# A helical minibinder against a streptococcal LURP-one-related protein

The starting design was an 85-residue minibinder that laid helices 1 and 3 against a LURP-one-related/scramblase family protein from Streptococcus. None of these binders was made or assayed; all structures and binding effects were predicted.

Target sequence: MKFVVNYAGSLVYQAFDVIDEAGKLAYKIRGNTLMFGAKTTIFNADDQELALLKQKISLTHYSYNILRDDQLIANVTKKNLSLKPKFTITGLDWSVEGKFLSREYKLFNNNGEVIAIINRQGLLQEGAYAFELIDQTVDPVTILAVLTAIDAALMQK

Starting design: SAAAGYAAYRFRLIFPQIRDAEEEYRARGRRADRRLGRRIRRAYRAARRIQDDFLVRGVSPEESRRRLAPVDAELLRIADRLEAD

Backbone model:
Amino acid sequence: MKFVVNYAGSLVYQAFDVIDEAGKLAYKIRGNTLMFGAKTTIFNADDQELALLKQKISLTHYSYNILRDDQLIANVTKKNLSLKPKFTITGLDWSVEGKFLSREYKLFNNNGEVIAIINRQGLLQEGAYAFELIDQTVDPVTILAVLTAIDAALMQK
Amino acid sequence: SAAAGYAAYRFRLIFPQIRDAEEEYRARGRRADRRLGRRIRRAYRAARRIQDDFLVRGVSPEESRRRLAPVDAELLRIADRLEAD
Repeated sequence: MKFVVNYAGSLVYQAFDVIDEAGKLAYKIRGNTLMFGAKTTIFNADDQELALLKQKISLTHYSYNILRDDQLIANVTKKNLSLKPKFTITGLDWSVEGKFLSREYKLFNNNGEVIAIINRQGLLQEGAYAFELIDQTVDPVTILAVLTAIDAALMQK
Repeated sequence: SAAAGYAAYRFRLIFPQIRDAEEEYRARGRRADRRLGRRIRRAYRAARRIQDDFLVRGVSPEESRRRLAPVDAELLRIADRLEAD
């Protein structure tokens, strides 16, 4: 199952629409990923909240808490000063490996099995990236929340 | 407008990518890769000029995106070289 994440924002907001294989809107990502707020929400197509991302402020790393139903389910952290980007995903016991400069990477569970494959989209398409769900037992919303946090961290200094 | 928002988003994406490529290049410190260093600097200057034309000269968001496409493609090739090790 593949999803395409398309930009849907404006000059003041970052927003993305997530499109499934049938070309239908599956999810919406809404919030300020800029200076105006550290809160990003994932909705279904009917505007029901599915997940919340909250940035934790730090001088030494970029960190995002992921909440579902007001419960912290994961944290995604990237160190600011690493020679090579290293992501830690706690709560889910997942790992990330790949070519982050090219935005081509994979999510793995704690048994080393592939959960999802992430590929970037070109400038001539309106997509920010695409992902393929490999582990069908994992909720795509949880994957999307982790990817949203990774993408946000990759754009920051 | 939405088109202007998307253009601004692409600039916010491309400059961190250029900086990260430069940082990865410098960490290698090898004379054999000097042409790669020049390609990174050329990509930076091109992106900077396109951004100035968008912000200062009123070049449309659509034309700005079209002008960025070859810069993005070059950065992808540079990234492949830097990450192939």

Helix 1 ran from the target's Y7 and L11 toward its M155 and K157, while helix 3 reached from the target's L123 to its K99–S102 segment. Each variant was built from the best design so far, the incumbent, and compared with it.

## Helix 1 and its neighbors on helix 3

The first variant combined S1V, A4I, R12Y and A21E. The binder's A4 had rested on target L11, while S1 had grazed target L11, R12 target Q14 and L34, and A21 target L101. Predicted binding was greatly diminished. The variant could not be placed reliably on the target, and no single substitution could be blamed.

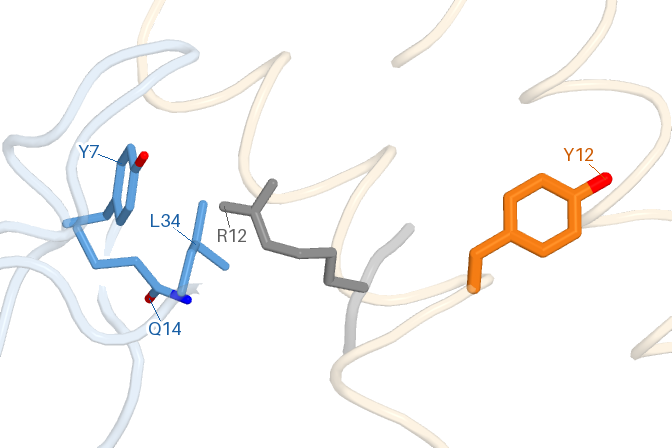
R12Y, with the variant overlaid on the earlier pose, showing the old side chain in gray, the new in orange, and target Y7, Q14 and L34 in blue. Dashes in these pictures mark polar contacts in a single prediction; only those that persist from model to model count as bonds in the text.

Next came A4L, Y9R, L13Y and A21V. Besides the two alanines, this set replaced Y9, which had nestled among target Y7, Q14, F16, A128 and M155, and L13, which had also met that methionine. With these in place, the binder was predicted to underperform the incumbent. Its pose was uncertain. A charge in the largely nonpolar site around position 9 was a plausible cause, though not an isolated one.

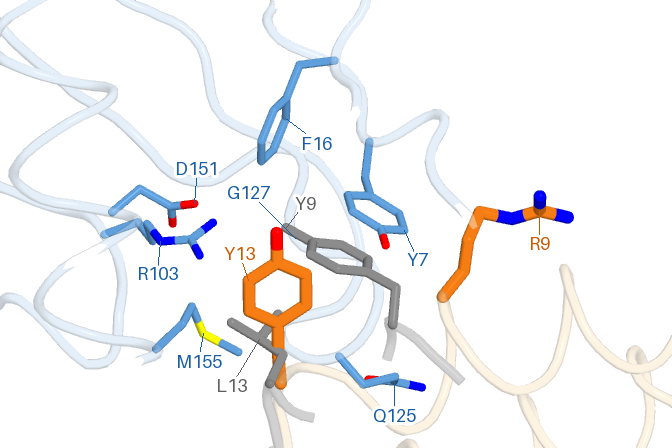
Y9R and L13Y, with target residues including Y7, F16 and M155.

D20E lengthened an acidic side chain that had only brushed target L101. In predicted standing, this variant roughly matched the incumbent and was not kept. E20 formed a salt bridge with target K86 and leaned on target L101. Exposed ion pairs often gain little over contact with water, which may explain the lack of benefit.

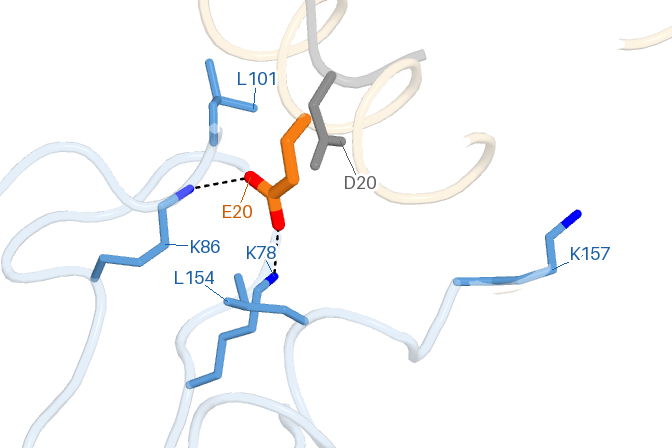
D20E, with target residues including K86 and L101.

Y9V, on its own, removed the ring that had sat among target Y7, Q14, F16, A128 and M155. It sharply weakened predicted affinity, and no dependable pose remained. Valine is hydrophobic but short and branched, so it probably could not span the surface that tyrosine had covered.

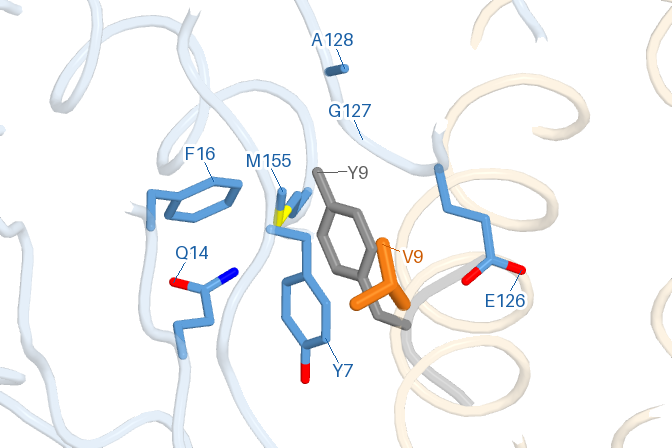
Y9V, with target residues including Y7, Q14, F16 and M155.

Q17I was examined at a position that had lightly touched target L101, R103 and R120. Predicted binding was essentially unaffected, and the incumbent stayed. I17 settled against target L101, and the binder's R10 gained a hydrogen bond to the backbone of target L123. These added contacts apparently brought no net advantage.

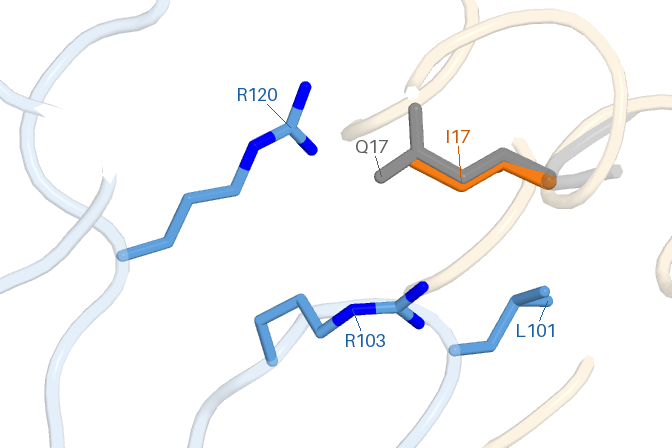
Q17I beside target L101, R103 and R120.

Y6F, Y9F, L76F and E83S came together. Y6 had lain against target Y7 and E126 and hydrogen-bonded to the target's Q125 backbone, Y9 had filled its site by target F16, and L76 had skimmed target S102. E83 had touched target K99 and L101 and hydrogen-bonded to the target's F100–S102 backbone and S102 side chain. So altered, the binder was predicted to fall far below the incumbent. It had no trustworthy placement. Losing two tyrosine hydroxyls and a carboxylate could have cost polar anchoring, but the effects could not be separated.

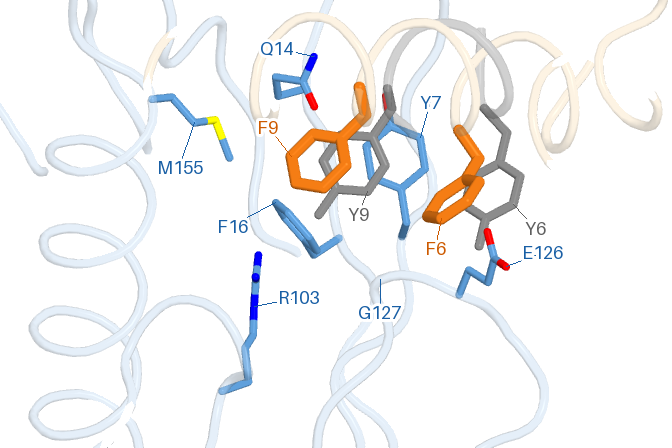
Y9F and Y6F, with target residues including Y7, F16 and E126.

Another set joined S1E, Y9L, L68Y and E83D. S1 and L68 had made glancing contact with target L11 and L123, respectively, whereas Y9 and E83 had been closely engaged around target F16 and L101. Its predicted standing was far below the incumbent's, with the binding mode unresolved. Leucine lacks a ring and aspartate has less reach than glutamate, and either difference might have mattered.

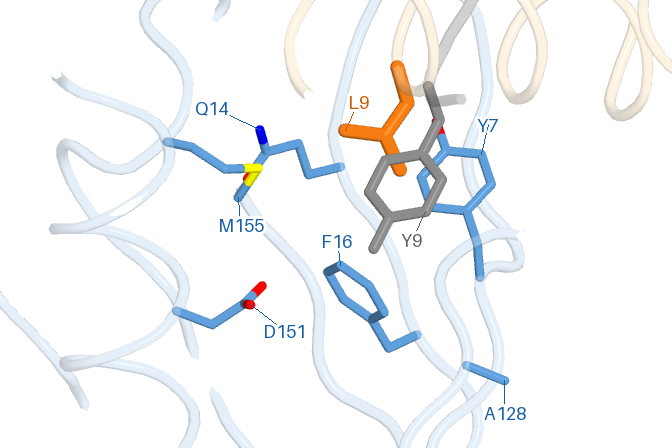
Y9L, with target residues including Y7, F16 and M155.

G5V put a side chain where glycine had just reached target Y7, S10 and L11. This substitution greatly weakened predicted affinity and left no convincing pose. Helix 1 probably passed too close to the target here to accommodate a branched side chain.

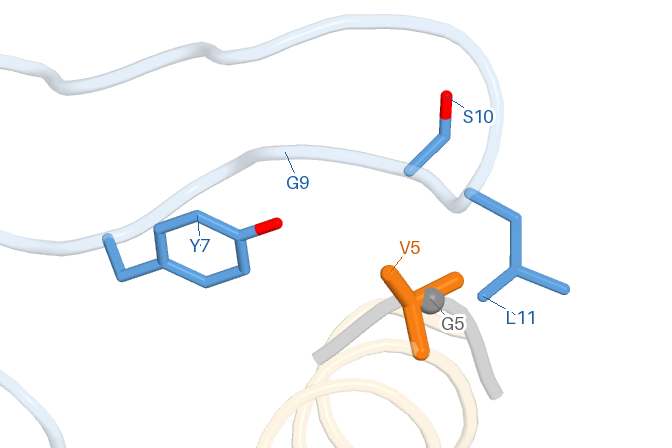
G5V beside target Y7, G9, S10 and L11.

## From the middle of helix 1 outward

R10L was examined next, replacing an arginine that had rested against target L123. Predicted binding was enhanced, and this variant displaced the starting design as incumbent. L10 kept the same partner, while the binder's D20 and E23 gained salt bridges to target K157. Leucine probably suited its nonpolar neighbor better than a charged residue had, though the distant ion pairs may also have contributed.

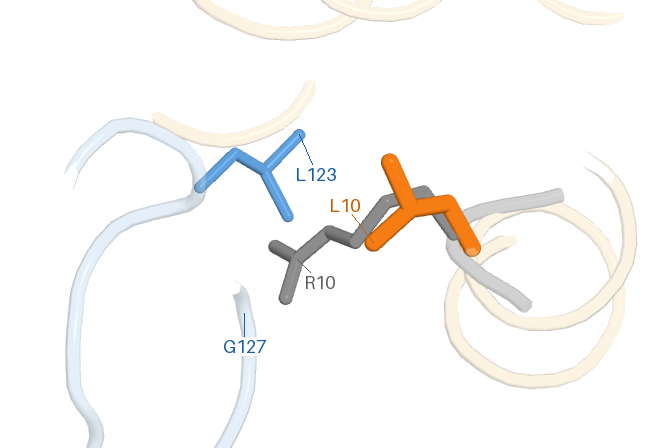
R10L beside target L123 and G127.

R19P removed an arginine that had lain against target K157, bringing two positive charges close. With proline in place, the binder was predicted to underperform the incumbent. Position 19 lost steady contact and the pose shifted. The binder's P16 now reached target K157, and its Q17 reached target L101 and the L154 backbone, but A4 left target L11 and the E23 salt bridge broke. Proline lacks a backbone amide hydrogen, so disturbance of the helix probably outweighed any relief from repulsion.

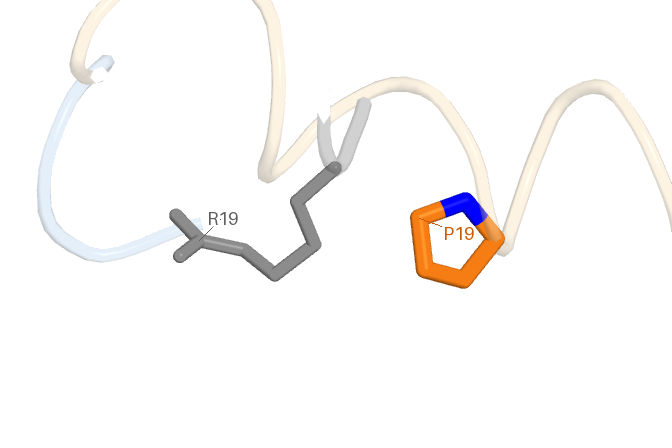
R19P, with the old binder overlaid on the new pose and no target residue near enough to draw.

E24Y exchanged a glutamate that had leaned on target L101. In predicted standing, the variant outperformed the incumbent, so E24Y was carried forward with R10L. Y24 spread across target K84, P85 and L101, suggesting that a broad ring suited this patch better than a carboxylate. Elsewhere, the binder's G5 backbone hydrogen-bonded to target Y7, L13 met target L123, and R19 hydrogen-bonded to the target's K157 backbone.

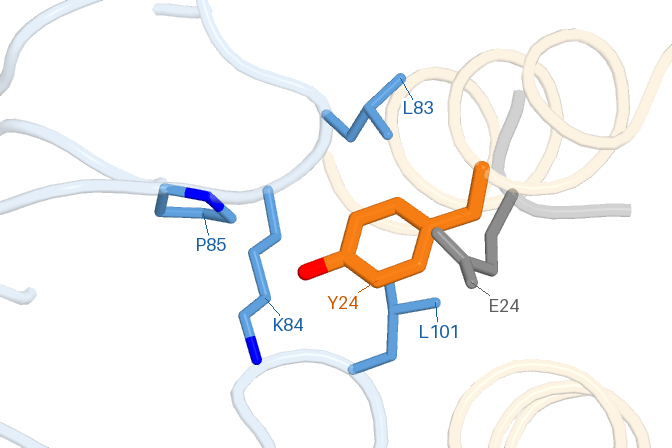
E24Y beside target L83, K84, P85 and L101.

## Both helices around the target's L123–G127 segment

Y6E, R12Y, L13F and L68R were then combined. In the incumbent, Y6 had touched target Y7 and G127 and hydrogen-bonded to the target backbone at L123 and G127. R12 had contacted target M155, L13 target L123 and M155, and L68, faintly, target L124. The set severely weakened predicted affinity. In a shifted pose, E6 and F13 had no lasting partners, Y12 met target Q14, and R68 grazed target Q125. The binder's A4, G5 and Y9 also lost contacts, suggesting that helix 1 had been partly unseated.

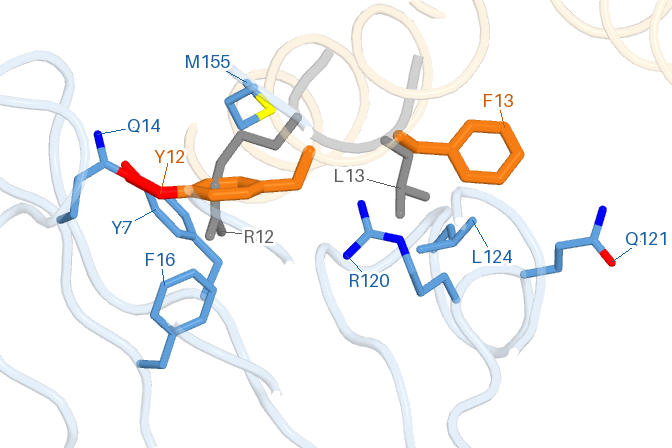
R12Y and L13F, with the old binder overlaid on the new pose and target residues including Q14, F16 and M155.

The next variant examined Y6L, L13Y, P16R and D72Y. Y6 and L13 began with the same partners as before, P16 had rested on target M155, and D72 had formed a salt bridge with target R103 while touching target L124. Predicted binding was enhanced, and all four substitutions entered the incumbent.

L6 lay against target Y7 and E126. Y13 contacted target R103, L123 and M155 and hydrogen-bonded to target R120. R16 stretched along target M155 and K157, and Y72 covered target L123 and L124. Broader nonpolar coverage and removal of a helical proline may have outweighed the loss of the salt bridge and some other contacts, but no substitution could be credited alone. L13Y had earlier appeared in a losing set, a reminder that a group's outcome need not apply to each member.

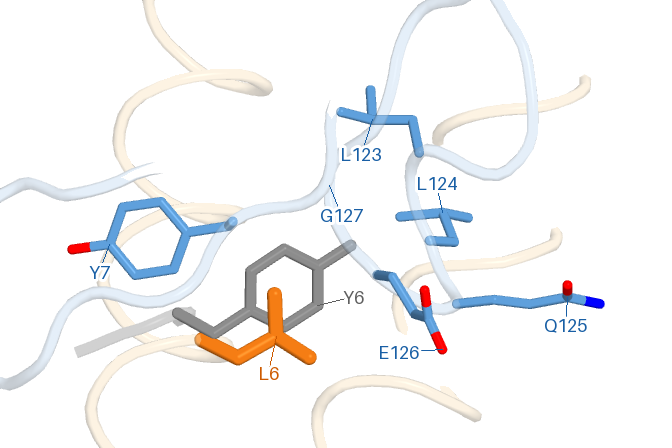
Y6L, with target residues including Y7, E126 and G127.

L6Y, Y24R, V59T and A69D followed. L6 had touched target Y7 and E126, Y24 had covered target L101, and A69 had skimmed target L124, while V59, in a loop, had no regular partner. With these in place, the binder was predicted to trail the incumbent by a wide margin. Y6 kept its neighbors and hydrogen-bonded to the target's G127 backbone, R24 turned to target L83, T59 stayed unengaged, and D69 brushed target L123. Binder positions 24, 79 and 82 all left target L101. Uncovering that leucine was a possible cause, even though the binder's Q17 moved against it.

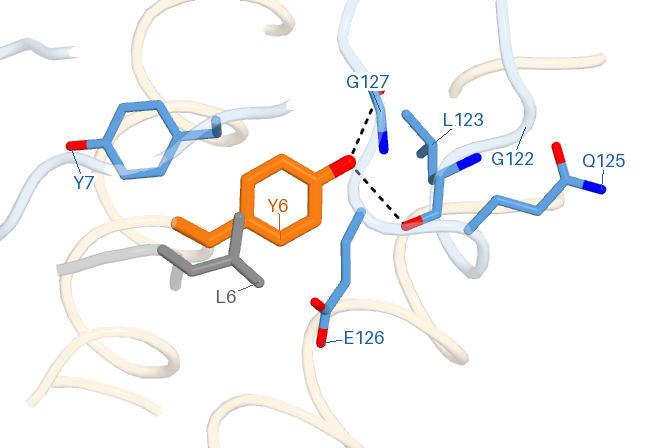
L6Y, with target residues including Y7, E126 and G127.

## Helix 3 beside the target's L124

L68D changed a leucine that had only grazed target L124. Its predicted standing was far below the incumbent's. D68 made no persistent contact and the pose moved. The binder's Y9 gained hydrogen bonds to target R103 and D151, but L10 left target L123, R12 lost target Q14, and Y13 left target M155. The original light contact could hardly explain so large an effect; leucine may instead have supported the arrangement of the binder's own helices.

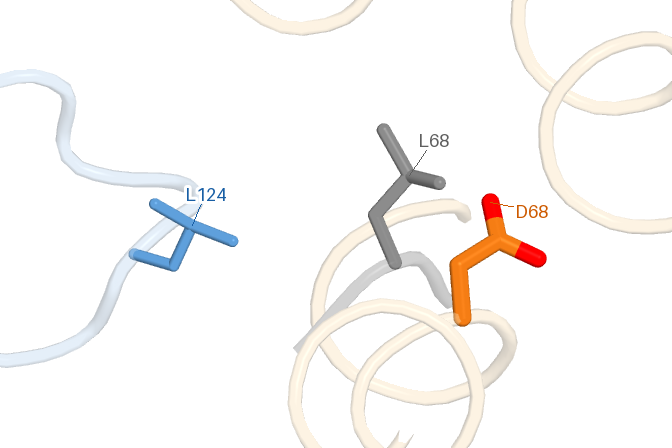
L68D beside target L124.

R65L replaced an arginine that had hydrogen-bonded to the target backbone at L124 and Q125. It greatly weakened predicted affinity. L65 made only glancing contact with target L123 and L124. Despite the nonpolar neighbors, this position seemed to need a long hydrogen-bond donor able to reach backbone carbonyls.

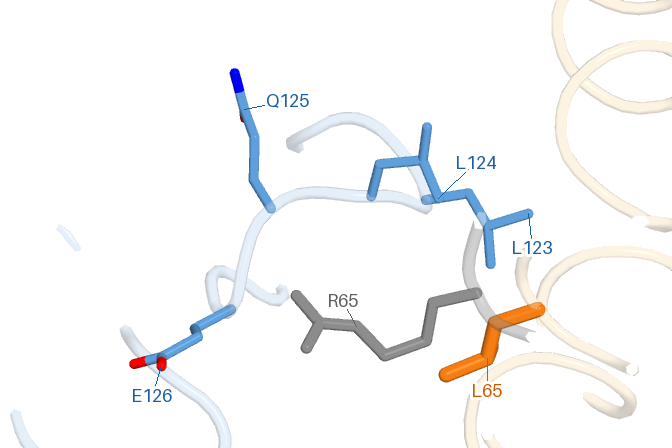
R65L beside target L123, L124, Q125 and E126.

## The whole interface

The best design carried Y6L, R10L, L13Y, P16R, E24Y and D72Y, and was predicted to bind far better than the start, with a confidently modelled interface.

Final design: SAAAGLAAYLFRYIFRQIRDAEEYYRARGRRADRRLGRRIRRAYRAARRIQDDFLVRGVSPEESRRRLAPVYAELLRIADRLEAD

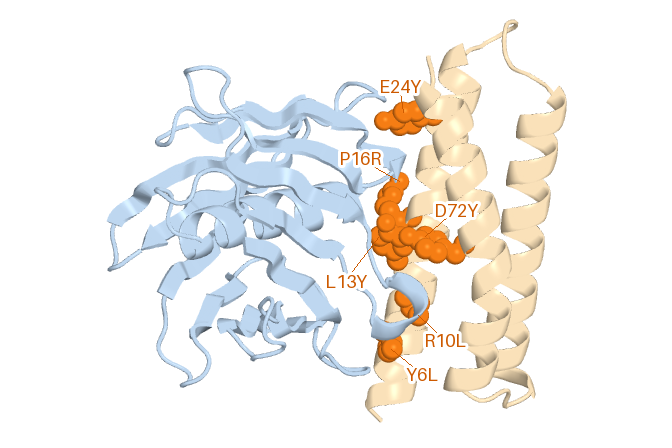
The whole final complex, with the target pale blue, the binder pale orange, and side chains that differ from the start as orange spheres.

The predictions favored covering the target's exposed nonpolar side chains while keeping polar anchors to its backbone. Single substitutions gave the clearest evidence, supporting tyrosine at binder position 9 against target Y7 and F16, leucine at 10 against target L123, tyrosine at 24 over target L101, and arginine at 65 for the target's L124–Q125 backbone. The binder's L6, Y13, R16 and Y72 were favored as a group. Its A79 and L82 added cover on target L101, and its E83 held the target's F100–S102 backbone, although that glutamate was never varied alone.

The predictions disfavored valine at binder positions 5 and 9, proline at 19, leucine at 65 and aspartate at 68, and gave no clear reward for added contacts from I17 or E20. They favored keeping the binder's small G5 and nonpolar L68, however little either seemed to touch the target.